# Mutational analysis of a minibinder against a putative Se/S carrier protein-like domain

The target was a putative Se/S carrier protein-like domain-containing protein from [Clostridium] aminophilum, and the binder was a 90-residue helical minibinder.

Target sequence: MREKKDYIILTFSTTRSAMRFEAFAAENGIPGRTIPVPREISAGCGIAWRMDVGAYGEYRETIRSGGTAPEKVTAVKM

Starting binder sequence: GAKYSSEEYMMIFRVLANALLEAVEDDPELSREARDMINKYGRLLRKYRGDAEKAEEILREFLDEMAEFVKKNGYDEFAEIVEEFKKRVQ

Predicted structure:
């Protein structure tokens, strides 16, 4: 494993909301992927969306306006 | 009845499968074994698409086999993740 990188982690209260977000991200070309919630983060449903910090900055408004808002947004190094 | 929809079980499966492949990516033999396990359970989940009770059963079996695999091969952090999901899907 090389040097850790900074990511933005979006967590969800339910598996259903994580599913809706994944579909929304695919529809809107939002970069990232689903991962199991890292141990550093208190988890809702146990599924999170991991994306690069820069990508989050670019897509933050789209995410906010899309009606699939994450429960929590956390910066982590991993 | 089943705790989640068939689609929700399939999402849990995909998330864990992708994470496992990432975890073992530097070991070709473990990568092959992980892919074989993932293909086996992925085929079963697709065969019973729409059947939440069957999907629950299949996912529980997948989680048991995955837990054994990661514990046997020393992936302790991943093993903790698997145990958490076993609790969630009871």
């Amino acid at each position: 494993m090389r040097e850790k990188k900074d990511y933005i982690i979006l967590t969800f209260s339910t598996t259903r909301s994580a599913m809706r977000f994944e579909a929304f991200a695919a529809e809107n070309g939002i970069p990232g992927r689903t991962i199991p919630v890292p141990r550093e983060i208190s988890a809702g449903c146990g599924i999170a969306w991991r994306m690069d910090v820069g990508a989050y900055g670019e897509y933050r408004e789209t995410i906010r306006s899309g009606g699939t808002a994450p429960e929590k947004v956390t910066a982590v190094k991993m | 009845g089943a705790k989640y929809s068939s689609e929700e079980y399939m999402m849990i499966f995909r998330v864990l499968a992708n994470a496992l492949l990432e975890a073992v990516e530097d070991d070709p033999e473990l990568s092959r074994e992980a892919r074989d396990m993932i293909n086996k359970y992925g085929r079963l989940l697709r065969k019973y698409r729409g059947d939440a009770e069957k999907a629950e059963e299949i996912l529980r079996e997948f989680l048991d086999e995955m837990a054994e695999f990661v514990k046997k091969n020393g992936y302790d952090e991943f093993a903790e993740i698997v145990e958490e999901f076993k609790k969630r899907v009871q």

The site on the target comprised a helical face (T15, R16, A18, M19, E22), strand residues (R33 to P36, I47, R50) and loop residues (R2, V37 to R39, A43 to G46). In the starting design, binder helix 1 lay against the helical face and strands, while helix 4 reached P36, R39 and the stretch from G44 to I47.

All structures and binding effects reported here were predicted by computer, not measured in the laboratory. Each mutant was compared with the parent sequence, meaning the best design up to that point. Mutations always refer to the binder.

## 1. E8Q and M11K

In helix 1, E8 packed against target T15 and M19 and hydrogen-bonded to the backbone of R16, while M11 lay against target A18, M19, E22 and I47. The double mutant ranked far worse and was discarded. No reliable binding pose emerged. Placing a charged lysine on a largely nonpolar patch was a plausible cause, although E8Q may have contributed.

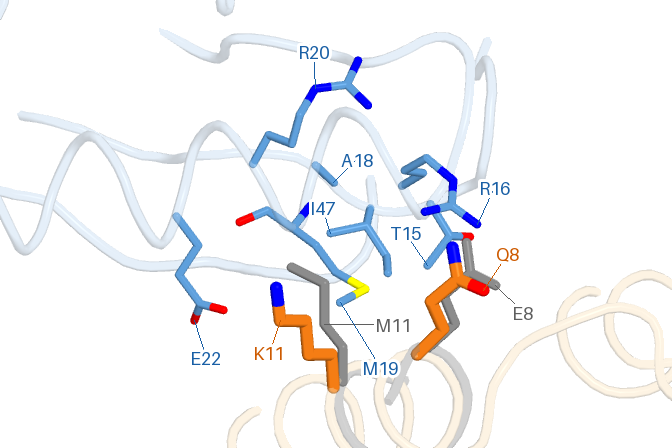
M11K and E8Q laid onto the parent pose near target T15, R16, M19 and I47, with old side chains in gray, new ones in orange and target residues in blue. Throughout, dashed lines are the polar contacts of just the one model drawn; the description keeps to bonds found in a majority of the models.

## 2. Y4H and E7W

Y4, in the binder's N-terminal loop, grazed target T15, and E7 in helix 1 grazed target M19. By the model, this mutant was far less likely to bind, and it was dropped. It could not be placed on the target with confidence, a failure that such marginal original contacts did not explain.

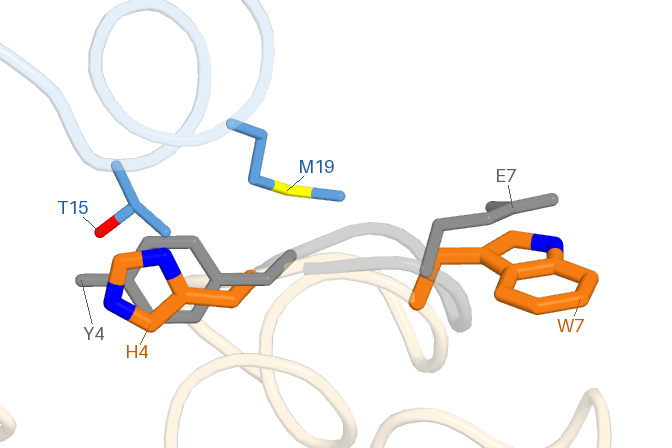
Y4H and E7W beside target T15 and M19.

## 3. F85Y

F85, in helix 4, rested on target G46 and I47. Predicted binding was weaker with tyrosine, so the parent sequence was retained. Y85 kept the G46 contact and hydrogen-bonded to its backbone, but left I47, and binder E8 lost its bond to the target R16 backbone. Accommodating the hydroxyl may have shifted the binder at a cost the new bond did not repay.

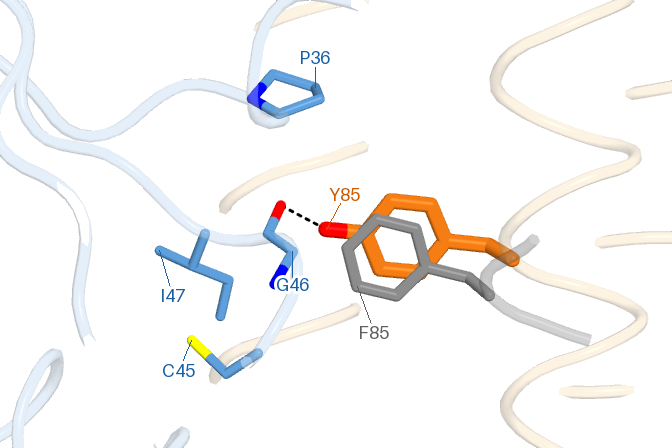
F85Y with target P36, C45, G46 and I47.

## 4. L16F

L16, in helix 1, made only glancing contact with target P36. The mutant ranked better and became the parent sequence. F16 packed against P36, probably because the larger aromatic side chain could reach the proline ring, a favorable partner for it. Binder V15 also gained contact with target T34, and binder E25 formed a salt bridge with target R2. These gains came despite binder M11 withdrawing from target A18 and E22, and binder E77 approaching the like-charged target E40.

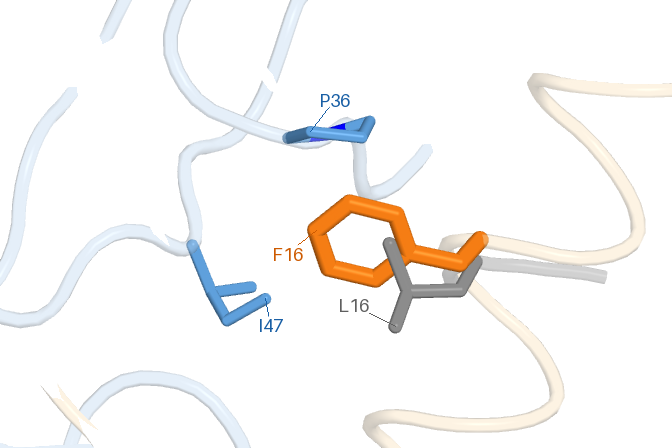
L16F next to target P36 and I47.

## 5. F16A

The newly introduced F16, which lay on target P36, was replaced with alanine. This was expected to reduce affinity, and F16 was kept. A16 had no persistent target contact, and binder E8 lost its backbone hydrogen bond. Binder F85 reached P36 and binder M11 regained its earlier contacts, but these apparently did not make up for the missing ring.

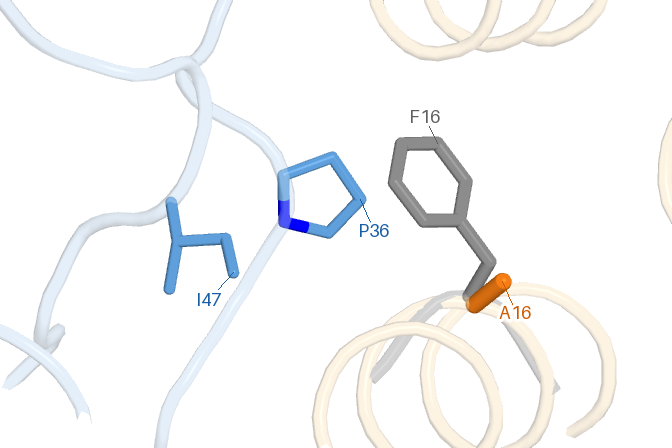
F16A near target P36 and I47.

## 6. V15I and E25K

V15, in helix 1, sat against target T34, I35, P36 and I47, and the loop residue E25 paired with target R2. The mutant ranked worse and was not carried forward. I15 touched the same residues as valine, whereas K25 put a positive charge beside R2. The binder also lost the contacts of M11 with target I47 and I81 with target P36, as well as the salt bridge from its E22 to target R50. Charge repulsion, crowding by the larger isoleucine, or both could have been responsible.

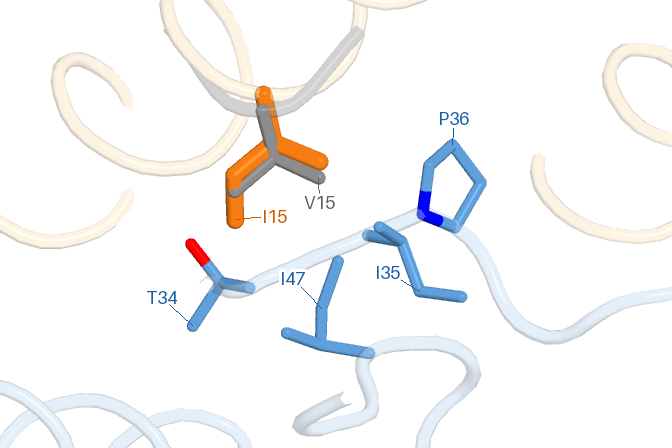
V15I against target T34, I35, P36 and I47.

## 7. I12L and V15A

Both positions lay in helix 1, where I12 contacted target T15, and V15 contacted target T34 to P36 and I47. The pair was predicted to destabilize the complex severely and was rejected. L12 moved from T15 to I47, and A15 kept T34 and I35 but no longer reached P36 or I47. New contacts elsewhere, including binder N18 with target R33, did not compensate. Alanine probably left the nonpolar center underfilled, though its effect was not separated from that of I12L.

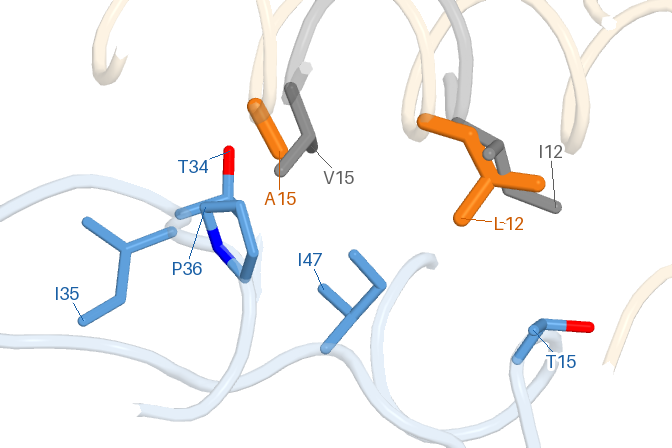
V15A and I12L with target T15, T34, I35, P36 and I47.

## 8. F16N

Asparagine was substituted for F16, the helix 1 ring packed on target P36. Predicted binding was much weaker, leaving the parent sequence unchanged. N16 only brushed P36, and binder I81 lost contact with that proline too. A small polar amide probably covered this surface poorly and may have been partly shielded from water without a hydrogen-bonding partner.

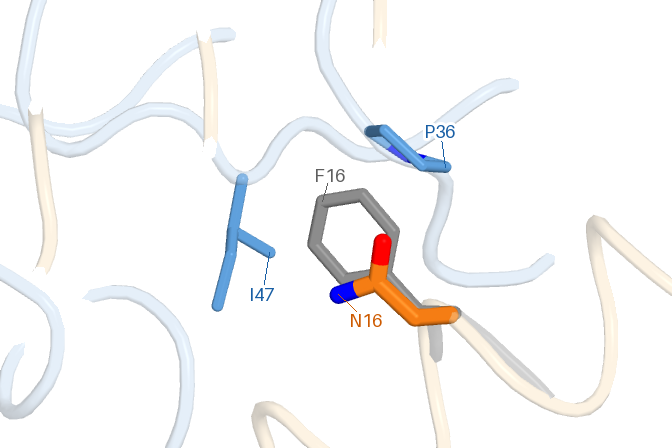
F16N beside target P36 and I47.

## 9. E7D and M37L

In the parent sequence, E7 packed against target M19, while M37 in helix 2 had no lasting contact with the target. The model judged the mutant more likely to bind, and both mutations were adopted. The shorter D7 hardly touched M19, and L37 remained outside the interface. The contacts did not account for the gain, and neither mutation could be credited individually.

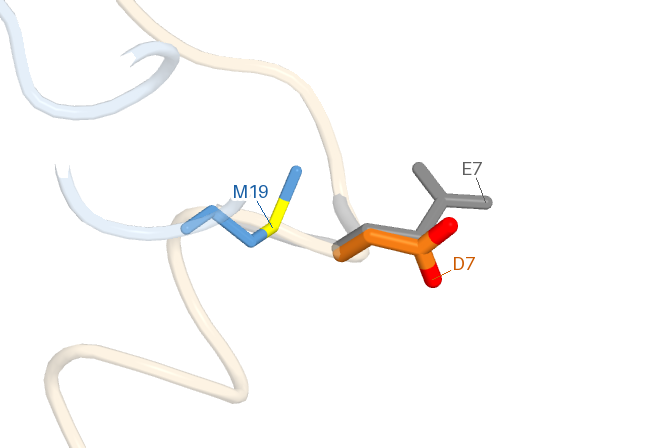
E7D near target M19.

## 10. E25D and E77D

E25 formed a salt bridge with target R2, and E77 in helix 4 lay against target R39, close to the like-charged E40. The ranking was essentially unchanged, so the parent sequence stood. D25 lost contact with the target, while D77 formed a salt bridge with R39. One ion pair may have offset the other, or both may have contributed little.

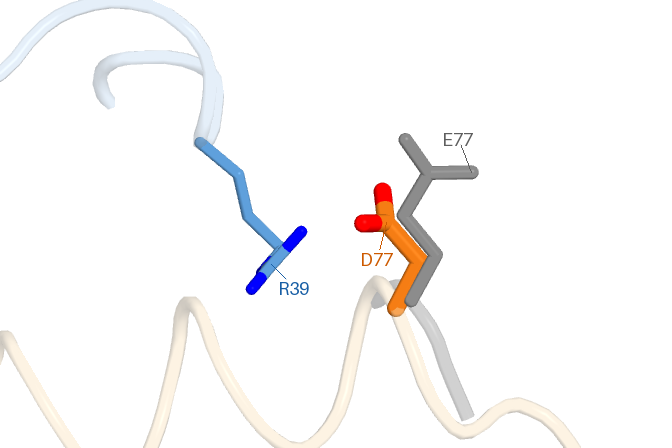
E77D with target R39.

## 11. Y4F and E8Q

Y4 now rested on target T15. E8 hydrogen-bonded to target T15 and the R16 backbone, and packed against R16 and M19. These mutations were expected to reduce affinity and were set aside. F4 retained the T15 contact, and Q8 packed on T15 and M19 but made neither hydrogen bond. Losing those bonds may have mattered, but removal of the tyrosine hydroxyl could not be excluded as a cause.

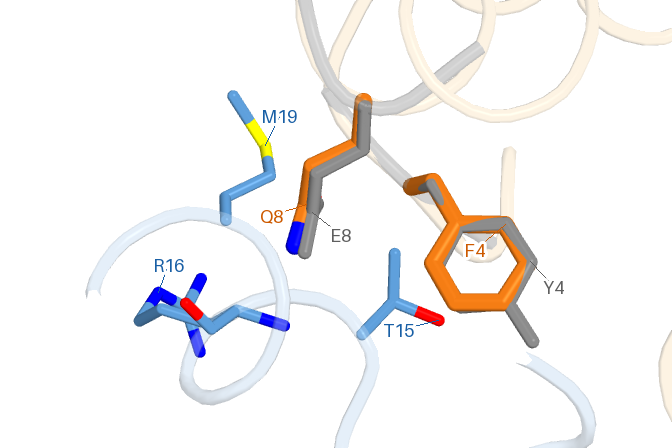
E8Q and Y4F near target T15, R16 and M19.

## 12. F16Q and E80R

F16 covered target P36, and E80 in helix 4 packed against target R39 and formed a salt bridge with it. The mutant ranked far below the parent sequence and was discarded. The model found no dependable pose. A polar residue at position 16 had already fared poorly, and R80 would be expected to repel R39, so either mutation could have done the damage.

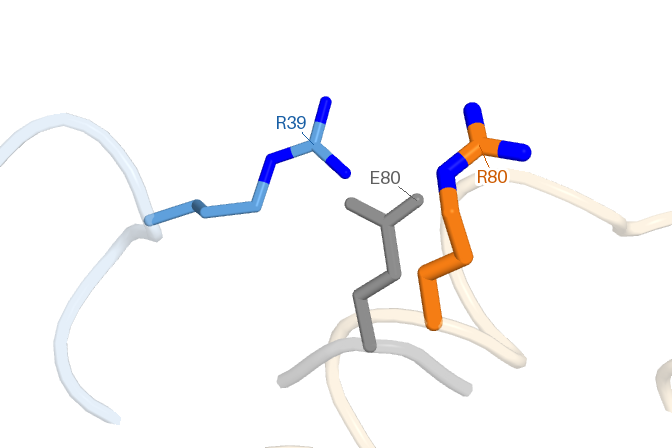
E80R beside target R39.

## 13. M11I and E77K

M11 contacted target M19 and I47, while E77 lay on target R39 near E40. The mutant was predicted to destabilize the complex and was not kept. I11 retained M19 but lost I47, and K77 scarcely touched R39. Binder E8 exchanged its backbone hydrogen bond for a salt bridge with target R16, and binder Y4 gained a hydrogen bond to target T15. The shorter reach of isoleucine and a positive charge near R39 were both plausible liabilities.

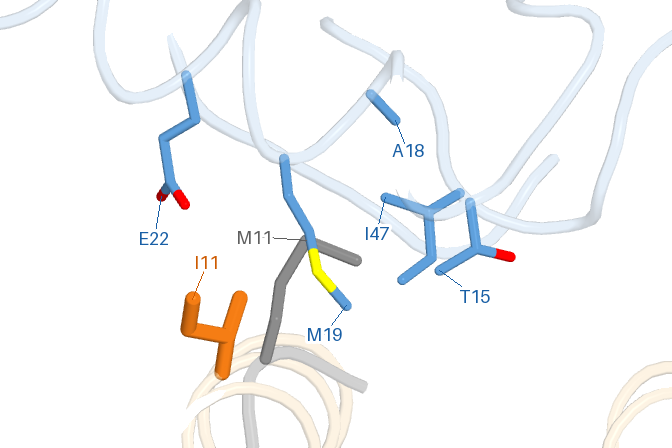
M11I among target T15, A18, M19, E22 and I47.

## 14. M11F and F85E

M11 in helix 1 touched target M19 and I47, and F85 in helix 4 touched target G46 and I47. Predicted binding was stronger, and this mutant became the parent sequence. F11 spread across target T15, A18, M19, T34 and I47, whereas E85 merely skimmed G46. The ring at position 11 probably filled the space between the target's helix and strands well enough to make F85 dispensable, but neither mutation was tested alone.

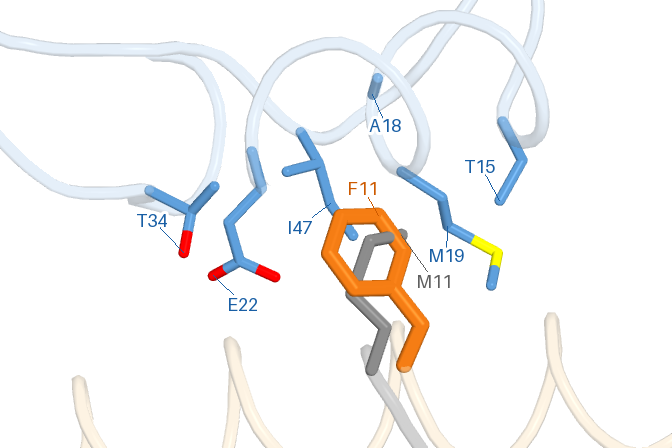
M11F with target T15, A18, M19, E22, T34 and I47.

## 15. R88F

R88, near the end of helix 4, hydrogen-bonded to the backbone of target A43 and lay on C45 and G46. The mutant was about as likely to bind, by the model, and R88 was retained. F88 packed along target G44 to G46, and binder I81 regained target P36. Added packing seemed to balance the lost hydrogen bond.

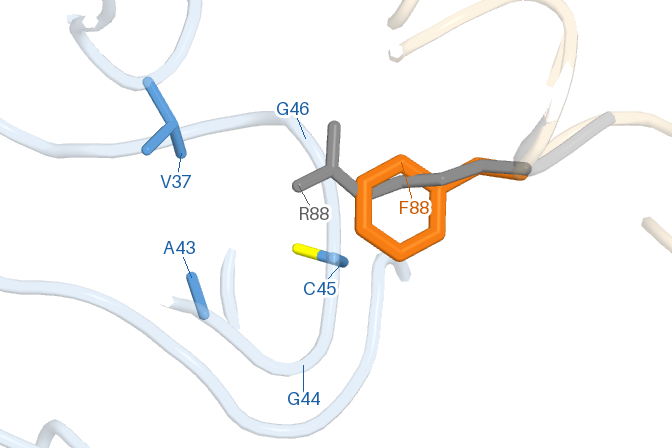
R88F along target A43, G44, C45 and G46.

## 16. E8V and A19Y

E8 packed on target T15 and M19 and bonded to the R16 backbone, while binder A19, also in helix 1, touched target P36. Predicted binding scarcely changed, and neither mutation was adopted. V8 preserved the packing without the hydrogen bond, and Y19 contacted both I35 and P36 of the target. Binder S5 formed a hydrogen bond and binder D7 a salt bridge with target R16, possibly substituting for E8.

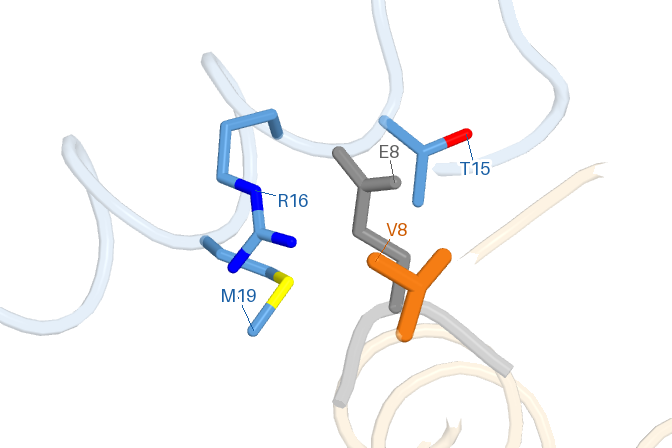
E8V near target T15, R16 and M19.

## 17. E77Q

In the current parent sequence, E77 both packed against target R39 and formed a salt bridge with it. The glutamine mutant ranked about the same and was not taken forward. Q77 kept the packing but lost the ion pair. That bridge probably added little, perhaps because binder E80 also paired with R39.

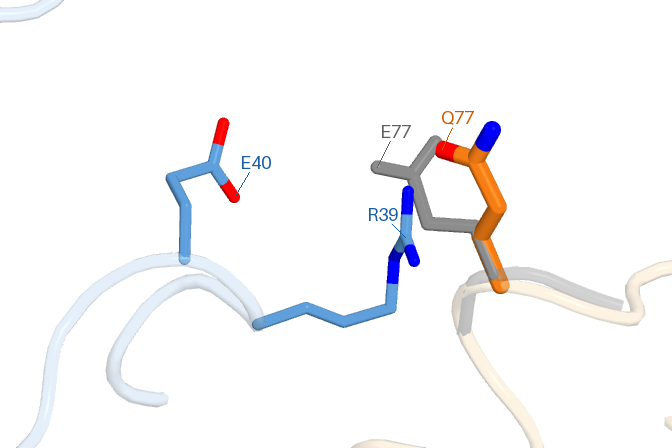
E77Q beside target R39 and E40.

## Final design and requirements of the target

The best design was mutant 14, which carried E7D, M11F, L16F, M37L and F85E. It ranked far better than the starting design, and its interface was predicted with confidence.

Final binder sequence: GAKYSSDEYMFIFRVFANALLEAVEDDPELSREARDLINKYGRLLRKYRGDAEKAEEILREFLDEMAEFVKKNGYDEFAEIVEEEKKRVQ

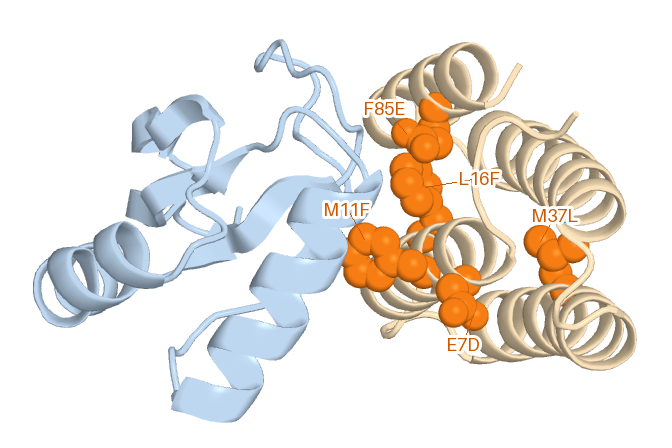
The final complex, with the target in pale blue, the binder in pale orange and side chains that differ from the start as orange spheres.

The predictions favored a nonpolar core on binder helix 1: F11 between the target's helix and strands, V15 on target T34 to P36 and I47, and F16 on target P36 and I47. The evidence was clearest at position 16, where phenylalanine outranked leucine, alanine and asparagine in single mutants. Valine at 15 outranked a larger and a smaller replacement, though each came with a second mutation.

Around this core, binder E8 bonded to the target R16 backbone, binder R14 paired with target E22, binder E22 with target R33, and binder E77 and E80 with target R39. Binder positions 14 and 22 were never varied. The model tolerated glutamine at 77, phenylalanine at 88 and, together with A19Y, valine at 8.

The predictions argued against small or polar residues at position 16 and against tyrosine at 85. Less certainly, since the evidence came from double mutants, they disfavored lysine or isoleucine at 11, glutamine at 8, the combination of Y4H and E7W, and positive charges facing target R2 or R39.